The target is an anti-sigma factor from Actinomycetota.

Target sequence: MISMVGAGSERDARASIELQPQDEAGNWPMQVLVRGLEPSRDRDDFYELWLTRDGRTIASCGRFIVAGGLTTVQLSVPYGLRRYDGWVVTRAGSDEILLTTS

Starting nanobody, numbered sequentially along the chain: QVQLQESGGGLVQAGGSLRLSCAASGSISSNNIMGWYRQAPGKEREFVAAILPLGGTDYADSVKGRFTISRDNAKNTVYLQMNSLKPEDTAVYYCAVLPINSAGETYWGQGTQVTVSS

Predicted starting complex, target first:
Amino acid sequence: MISMVGAGSERDARASIELQPQDEAGNWPMQVLVRGLEPSRDRDDFYELWLTRDGRTIASCGRFIVAGGLTTVQLSVPYGLRRYDGWVVTRAGSDEILLTTS
Amino acid sequence: QVQLQESGGGLVQAGGSLRLSCAASGSISSNNIMGWYRQAPGKEREFVAAILPLGGTDYADSVKGRFTISRDNAKNTVYLQMNSLKPEDTAVYYCAVLPINSAGETYWGQGTQVTVSS
């Protein structure tokens, strides 16, 4: 269970990531609960979850739209998760870190 | 379709405890996120707590450390243990079943009243 807290302009935003068991193909399914992010204006106004290493965004875990209030998203990644040390959420068109693990 | 029934609300003095229960029936999966919201008179409904399918939990900052969410997947029931209650916790508490993916619909219970007297 990974907990994320708001940074930058979204101080009250929160996310929770529950990693599910690796599937037979070697993918890591995960369920993401996100709350307090500004609703997306359109499909191009997505949020993106990233894995980080040494403060750099390295690998995308997927994109999602926030419709309001609380959003649930199911994502899946093929990465060796041990290569990374953190998680962040960004918004389309910006490098601003909106959510981070500490 | 999902039907939710909350129970366990009531009147309690500040510093006291209550345990809410919510039984879910219908087309529900152990993969759904379940949670609790509350709404005080004249205010918008606010998030309280959620429990994810493998037991991960998320809490609003205002209740963290005082409230504990849990679930019994065999009974499709979610619980909210509320300790160290404050008058500010007075609200109608709603159980919710969140969709498995972002395209689904949130289902709501009818609510149970919690009143914390000073």

All structures and binding effects here are predicted by computation, and none is an experimental finding.

How does a design carrying N31L, L54N and L98Y compare with the starting nanobody? Binder N31 in CDR1 grazes target Q31, L54 in CDR2 lies against target E18 and Q20, and L98 in CDR3 rests on target L70 and T72. In predicted affinity, it falls far short. No reliable pose emerges, so no single mutation can be blamed, and the starting nanobody remains the parent sequence, the best so far on which each design is built.

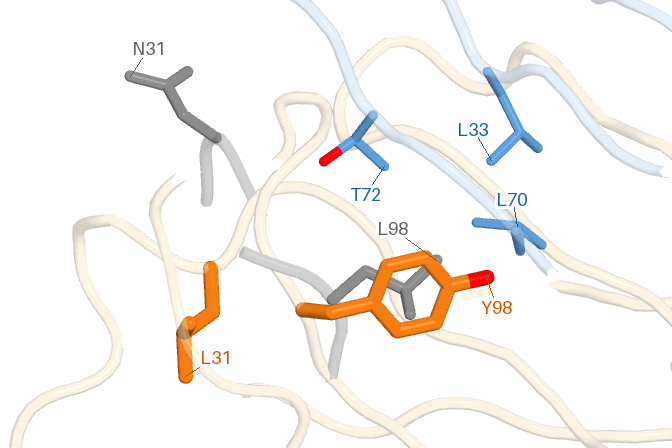
L98Y and N31L are laid onto the parent pose near target L33, L70 and T72, with old side chains gray, new ones orange and target residues blue. Each close-up shows one of several predicted models, with close polar atoms joined by dashes; the text follows the consensus of the predictions, so the two can differ.

Is there any binding penalty from L52F, in CDR2, where the leucine sits against target E18 and L33? None: the prediction is a large gain. The phenylalanine keeps both neighbors and reaches target M1, S16 and Q31. Binder D58 adds a hydrogen bond to target S16, although binder I33 loses some packing. A broad, flat ring probably covers this stretch of target strands more fully than leucine can. L52F joins the parent sequence.

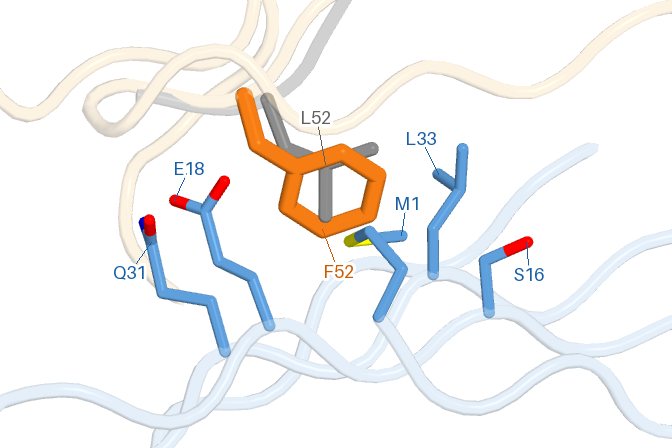
L52F is shown with target M1, S16, E18, Q31 and L33.

Do L54N, D58P and L98F together strengthen or weaken the complex? Besides the two leucines, this replaces a CDR2 aspartate that hydrogen-bonds to target S16 and forms a salt bridge with target R35. They are predicted to weaken it greatly, and no dependable pose is found. Proline cannot supply either polar interaction, a plausible cost, though the other mutations may share the blame.

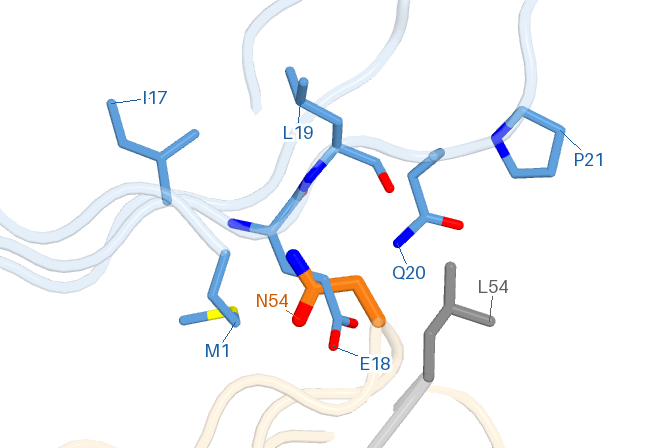
L54N is laid onto the parent pose near target E18, Q20 and P21.

How would binding shift with T57A, at a CDR2 threonine that only brushes target M1? It is predicted to stay about the same. Alanine brushes M1 too, and binder L54 loses its packing on target Q20. The threonine side chain seems to contribute little, and the parent sequence is unchanged.

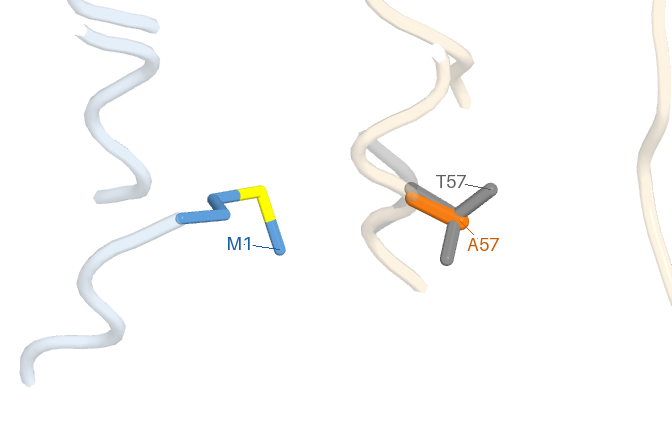
T57A is shown beside target M1.

Now take three CDR3 mutations, L98N, P99V and I100A. L98 rests on target L70 and T72, the P99 backbone hydrogen-bonds to T72, and I100 lightly touches target Q31, T72 and Q74. How does this design measure up? Its predicted affinity is lower than the parent's. N98 retains only T72, V99 makes no lasting contact, and binder S102 loses its backbone bond to T72. Despite new contacts elsewhere, the loop probably sits less securely along the target strand.

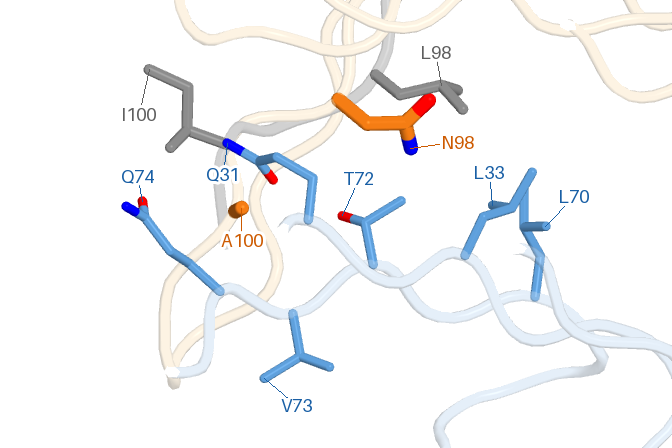
L98N and I100A are shown with target Q31, L70, T72 and Q74.

Do I33V, F52I and L54A carry a penalty? Binder I33 in CDR1 leans on target Q31, F52 spans the patch from target M1 to L33, and L54 lies against target E18 and Q20. Yes, a heavy one is predicted, with no convincing pose. All three side chains shrink, so lost packing is a reasonable guess.

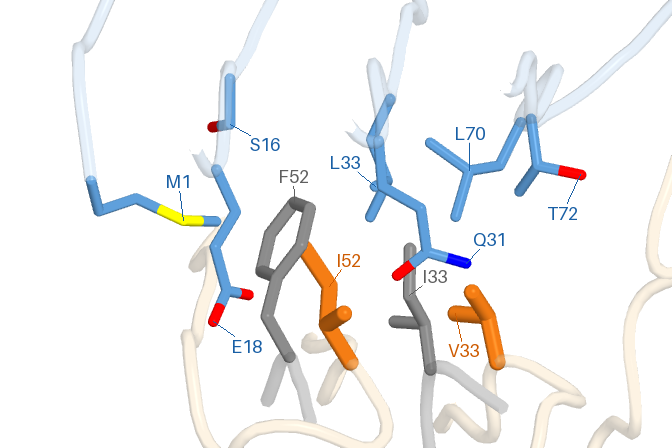
F52I and I33V are shown with target M1, S16, E18, Q31 and L33.

Is the complex stronger or weaker with F52N, G56K and Y59Q? Alongside the ring at 52, these replace CDR2 residues whose backbones hydrogen-bond to the target, G56 to E18 and Y59 to R35. It is predicted to be much weaker, and the binder finds no clear placement. Losing the ring may be enough, and lysine may also resist a backbone shape that glycine adopts easily.

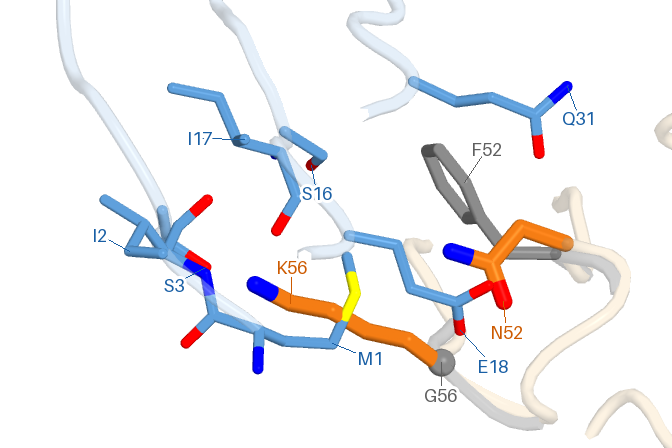
F52N and G56K are laid onto the parent pose near target M1, S16, E18 and Q31.

What would I33V, P99R and S102P do to binding? Binder I33 contacts target Q31, while P99 and S102 both hold target T72 through their backbones. Predicted binding drops sharply. V33 and R99 only skim the target, P102 makes no stable contact, and binder L98 slips off T72. Proline lacks a backbone NH to donate, which may help explain why the pairing at 102 disappears.

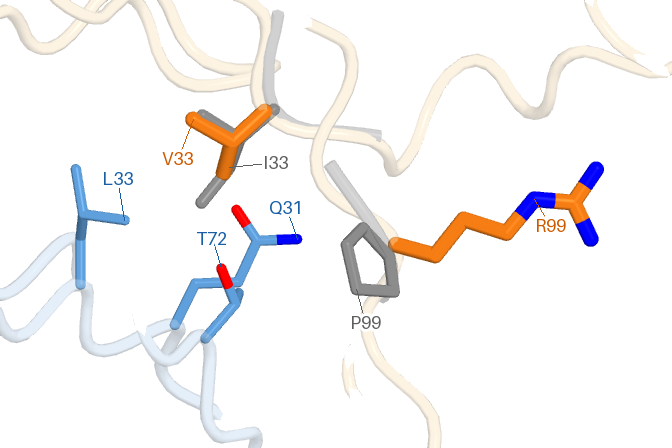
I33V and P99R are shown with target Q31, L33 and T72.

How does F52Y alone compare with the parent sequence? It adds a hydroxyl to the ring lying against target M1, S16, E18, Q31 and L33. The design is predicted to bind far more weakly and yields no trustworthy pose. The site may lack room for the hydroxyl, or bury it without a hydrogen-bond partner. Being aromatic is evidently not enough.

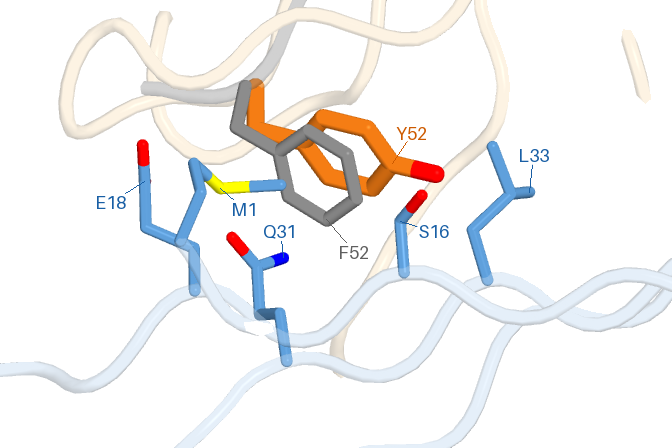
F52Y is laid onto the parent pose among target M1, S16, E18, Q31 and L33.

Is there a cost to combining F52L, P53S and I100V? F52 covers that same patch, its neighbor P53 rests on target Q31, and I100 has only glancing contacts. The prediction shows neither cost nor benefit. L52 gives up target M1 and S16, but S53 hydrogen-bonds to target E18, Q20 and Q31, and V100 settles against target Q74. Since leucine alone was much poorer than phenylalanine, one or both companions probably compensate. The parent sequence stays.

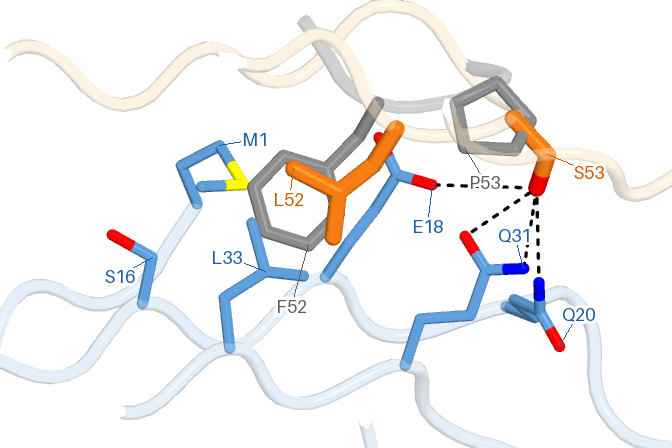
F52L and P53S are shown with target M1, S16, E18, Q20, Q31 and L33.

Do P53S, S102N and A103G tighten or loosen the complex? P53 rests on target Q31, S102 pairs backbones with target T72, and A103 in CDR3 has no persistent contact. They are predicted to tighten it. S53 hydrogen-bonds to target E18 and Q31. N102 trades the T72 pairing for packing on target F64, I65 and V73 and a hydrogen bond to the I65 backbone, while binder I100 now pairs backbones with target Q74. G103 stays out of contact but may let the loop adjust. The credit cannot be divided, and all three enter the parent sequence.

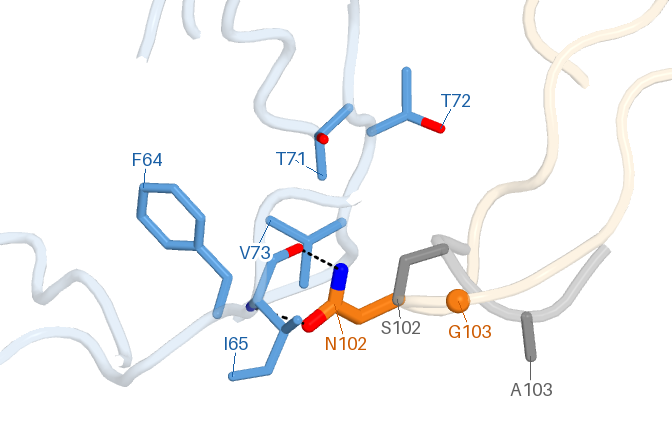
S102N and A103G are shown with target F64, I65, T72 and V73.

Would binding move with N31Y, where the binder's backbone now hydrogen-bonds to target Q31? It is expected to change little. Tyrosine keeps that bond, which needs no particular side chain. Elsewhere, gains such as a bond from binder N102 to target T72 appear to offset losses such as the I100 pairing with target Q74. The parent keeps N31.

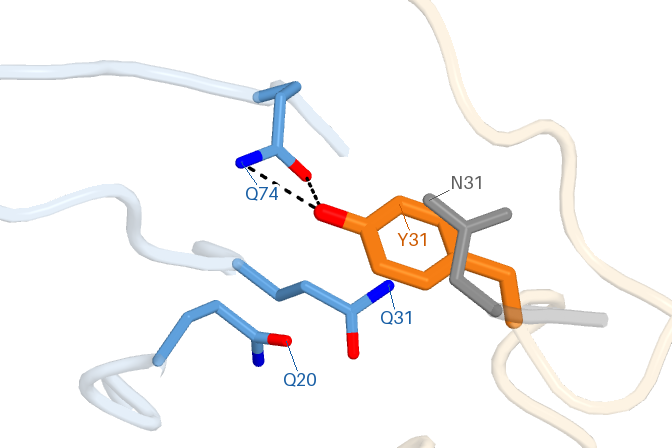
N31Y is shown with target Q20, Q31 and Q74.

Where does Y59F stand, given that this tyrosine bonds to target R35 through its backbone? Its predicted affinity closely matches the parent's. Phenylalanine makes the same bond, so the hydroxyl appears dispensable, and the mutation is not carried forward.

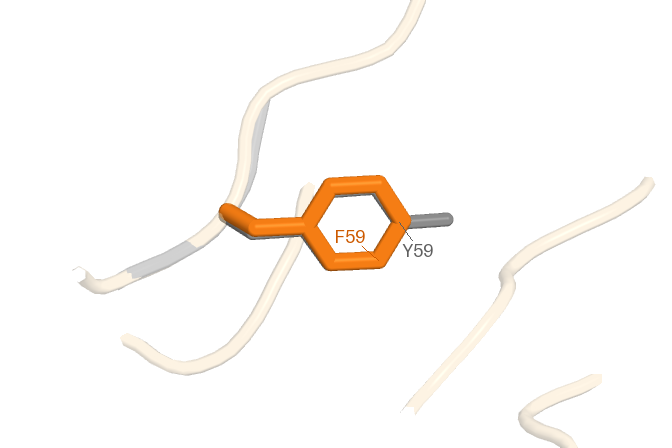
Y59F is shown with no target residue close enough to draw.

Does P99T, at the proline whose backbone bonds to target T72, bring a penalty? Yes, the predicted loss is large. Threonine preserves that bond, yet binder I100 loses its pairing with target Q74, N102 leaves target F64, and F47 leaves target L70. The contacts at 99 itself do not explain this result. Proline's rigidity probably shapes CDR3 for its neighbors, which fits the losses in designs with valine or arginine here.

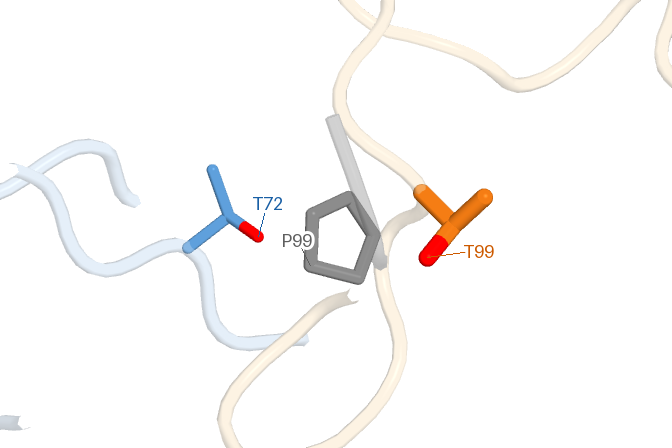
P99T is shown beside target T72.

Do F52Y, L54N and L98W help or hurt the complex? They replace the ring beside target L33 and the leucines on target Q20 and L70. Predicted binding is far weaker, with no credible pose. F52Y did this alone, so we learn little about the other two.

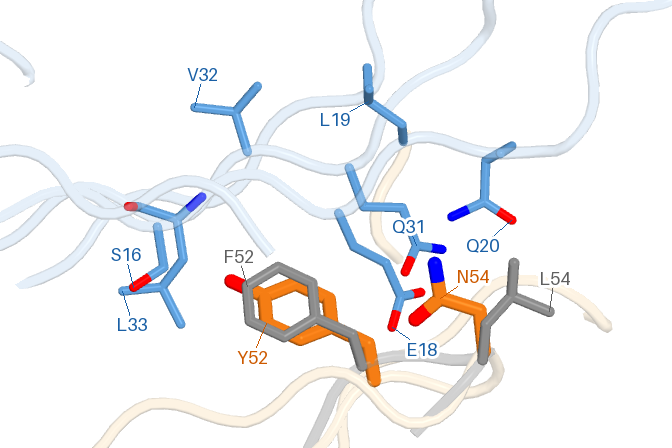
F52Y and L54N are laid onto the parent pose near target S16, E18, Q20, Q31 and L33.

How would binding respond to L54Y, Y59R and L98F? L54 lies against target E18 and Q20, Y59 bonds to target R35, and L98 rests on target L70 and T72. It is predicted to weaken. Y54 adds target P21 and R59 keeps the backbone bond, but F98 loses T72, and binder I100 and N102 lose target Q74 and F64 respectively. The larger ring at 98 may displace CDR3, though this design does not isolate it.

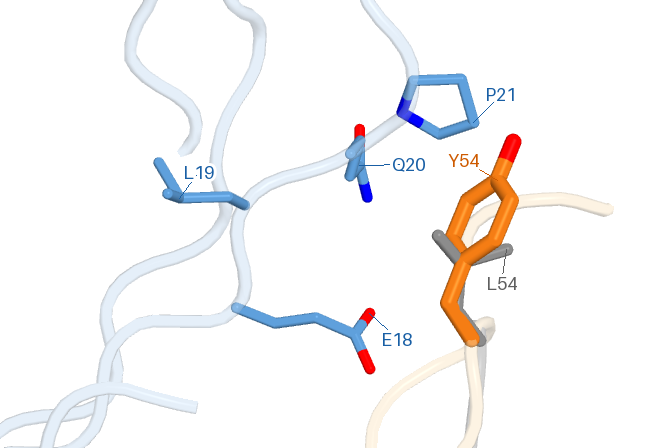
L54Y is shown with target E18, L19, Q20 and P21.

The best design overall carries L52F, P53S, S102N and A103G, and is predicted to bind far better than the starting nanobody.

Final sequence: QVQLQESGGGLVQAGGSLRLSCAASGSISSNNIMGWYRQAPGKEREFVAAIFSLGGTDYADSVKGRFTISRDNAKNTVYLQMNSLKPEDTAVYYCAVLPINNGGETYWGQGTQVTVSS

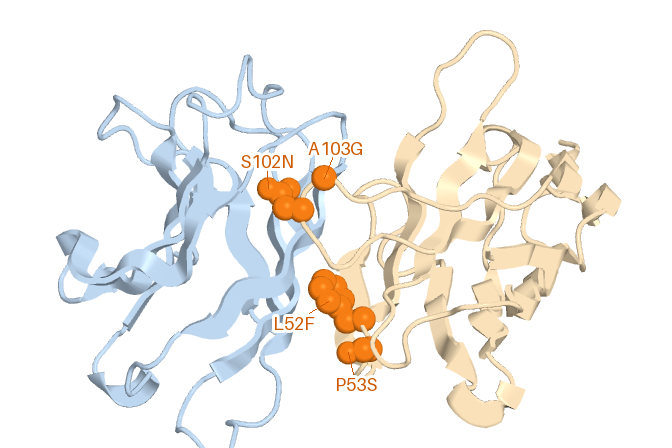
The final complex shows the target in pale blue and the binder in pale orange, with side chains that differ from the start as orange spheres.

So what does this target want? In CDR2, the predictions favor phenylalanine at 52, spread over target M1, S16, E18, Q31 and L33, followed by a loop whose backbone at 53 to 56 bonds to target E18. A small polar serine suits 53. Binder D58 and D61 supply negative charges for target R35 and R14, while I33 and F47 add nonpolar packing. In CDR3, they favor leucine at 98 against target L70 and T72, proline at 99, and a backbone pairing from 100 to target Q74. Asparagine at 102, tested only together with S53 and G103, reaches target F64 and I65.

Positions 31, 57 and 59 tolerate the single mutations tried, with no predicted gain. The clearest things to avoid are tyrosine at 52 and replacing P99. Every design that changes L54 or L98 also loses predicted affinity, but always alongside other mutations, so that warning is less certain.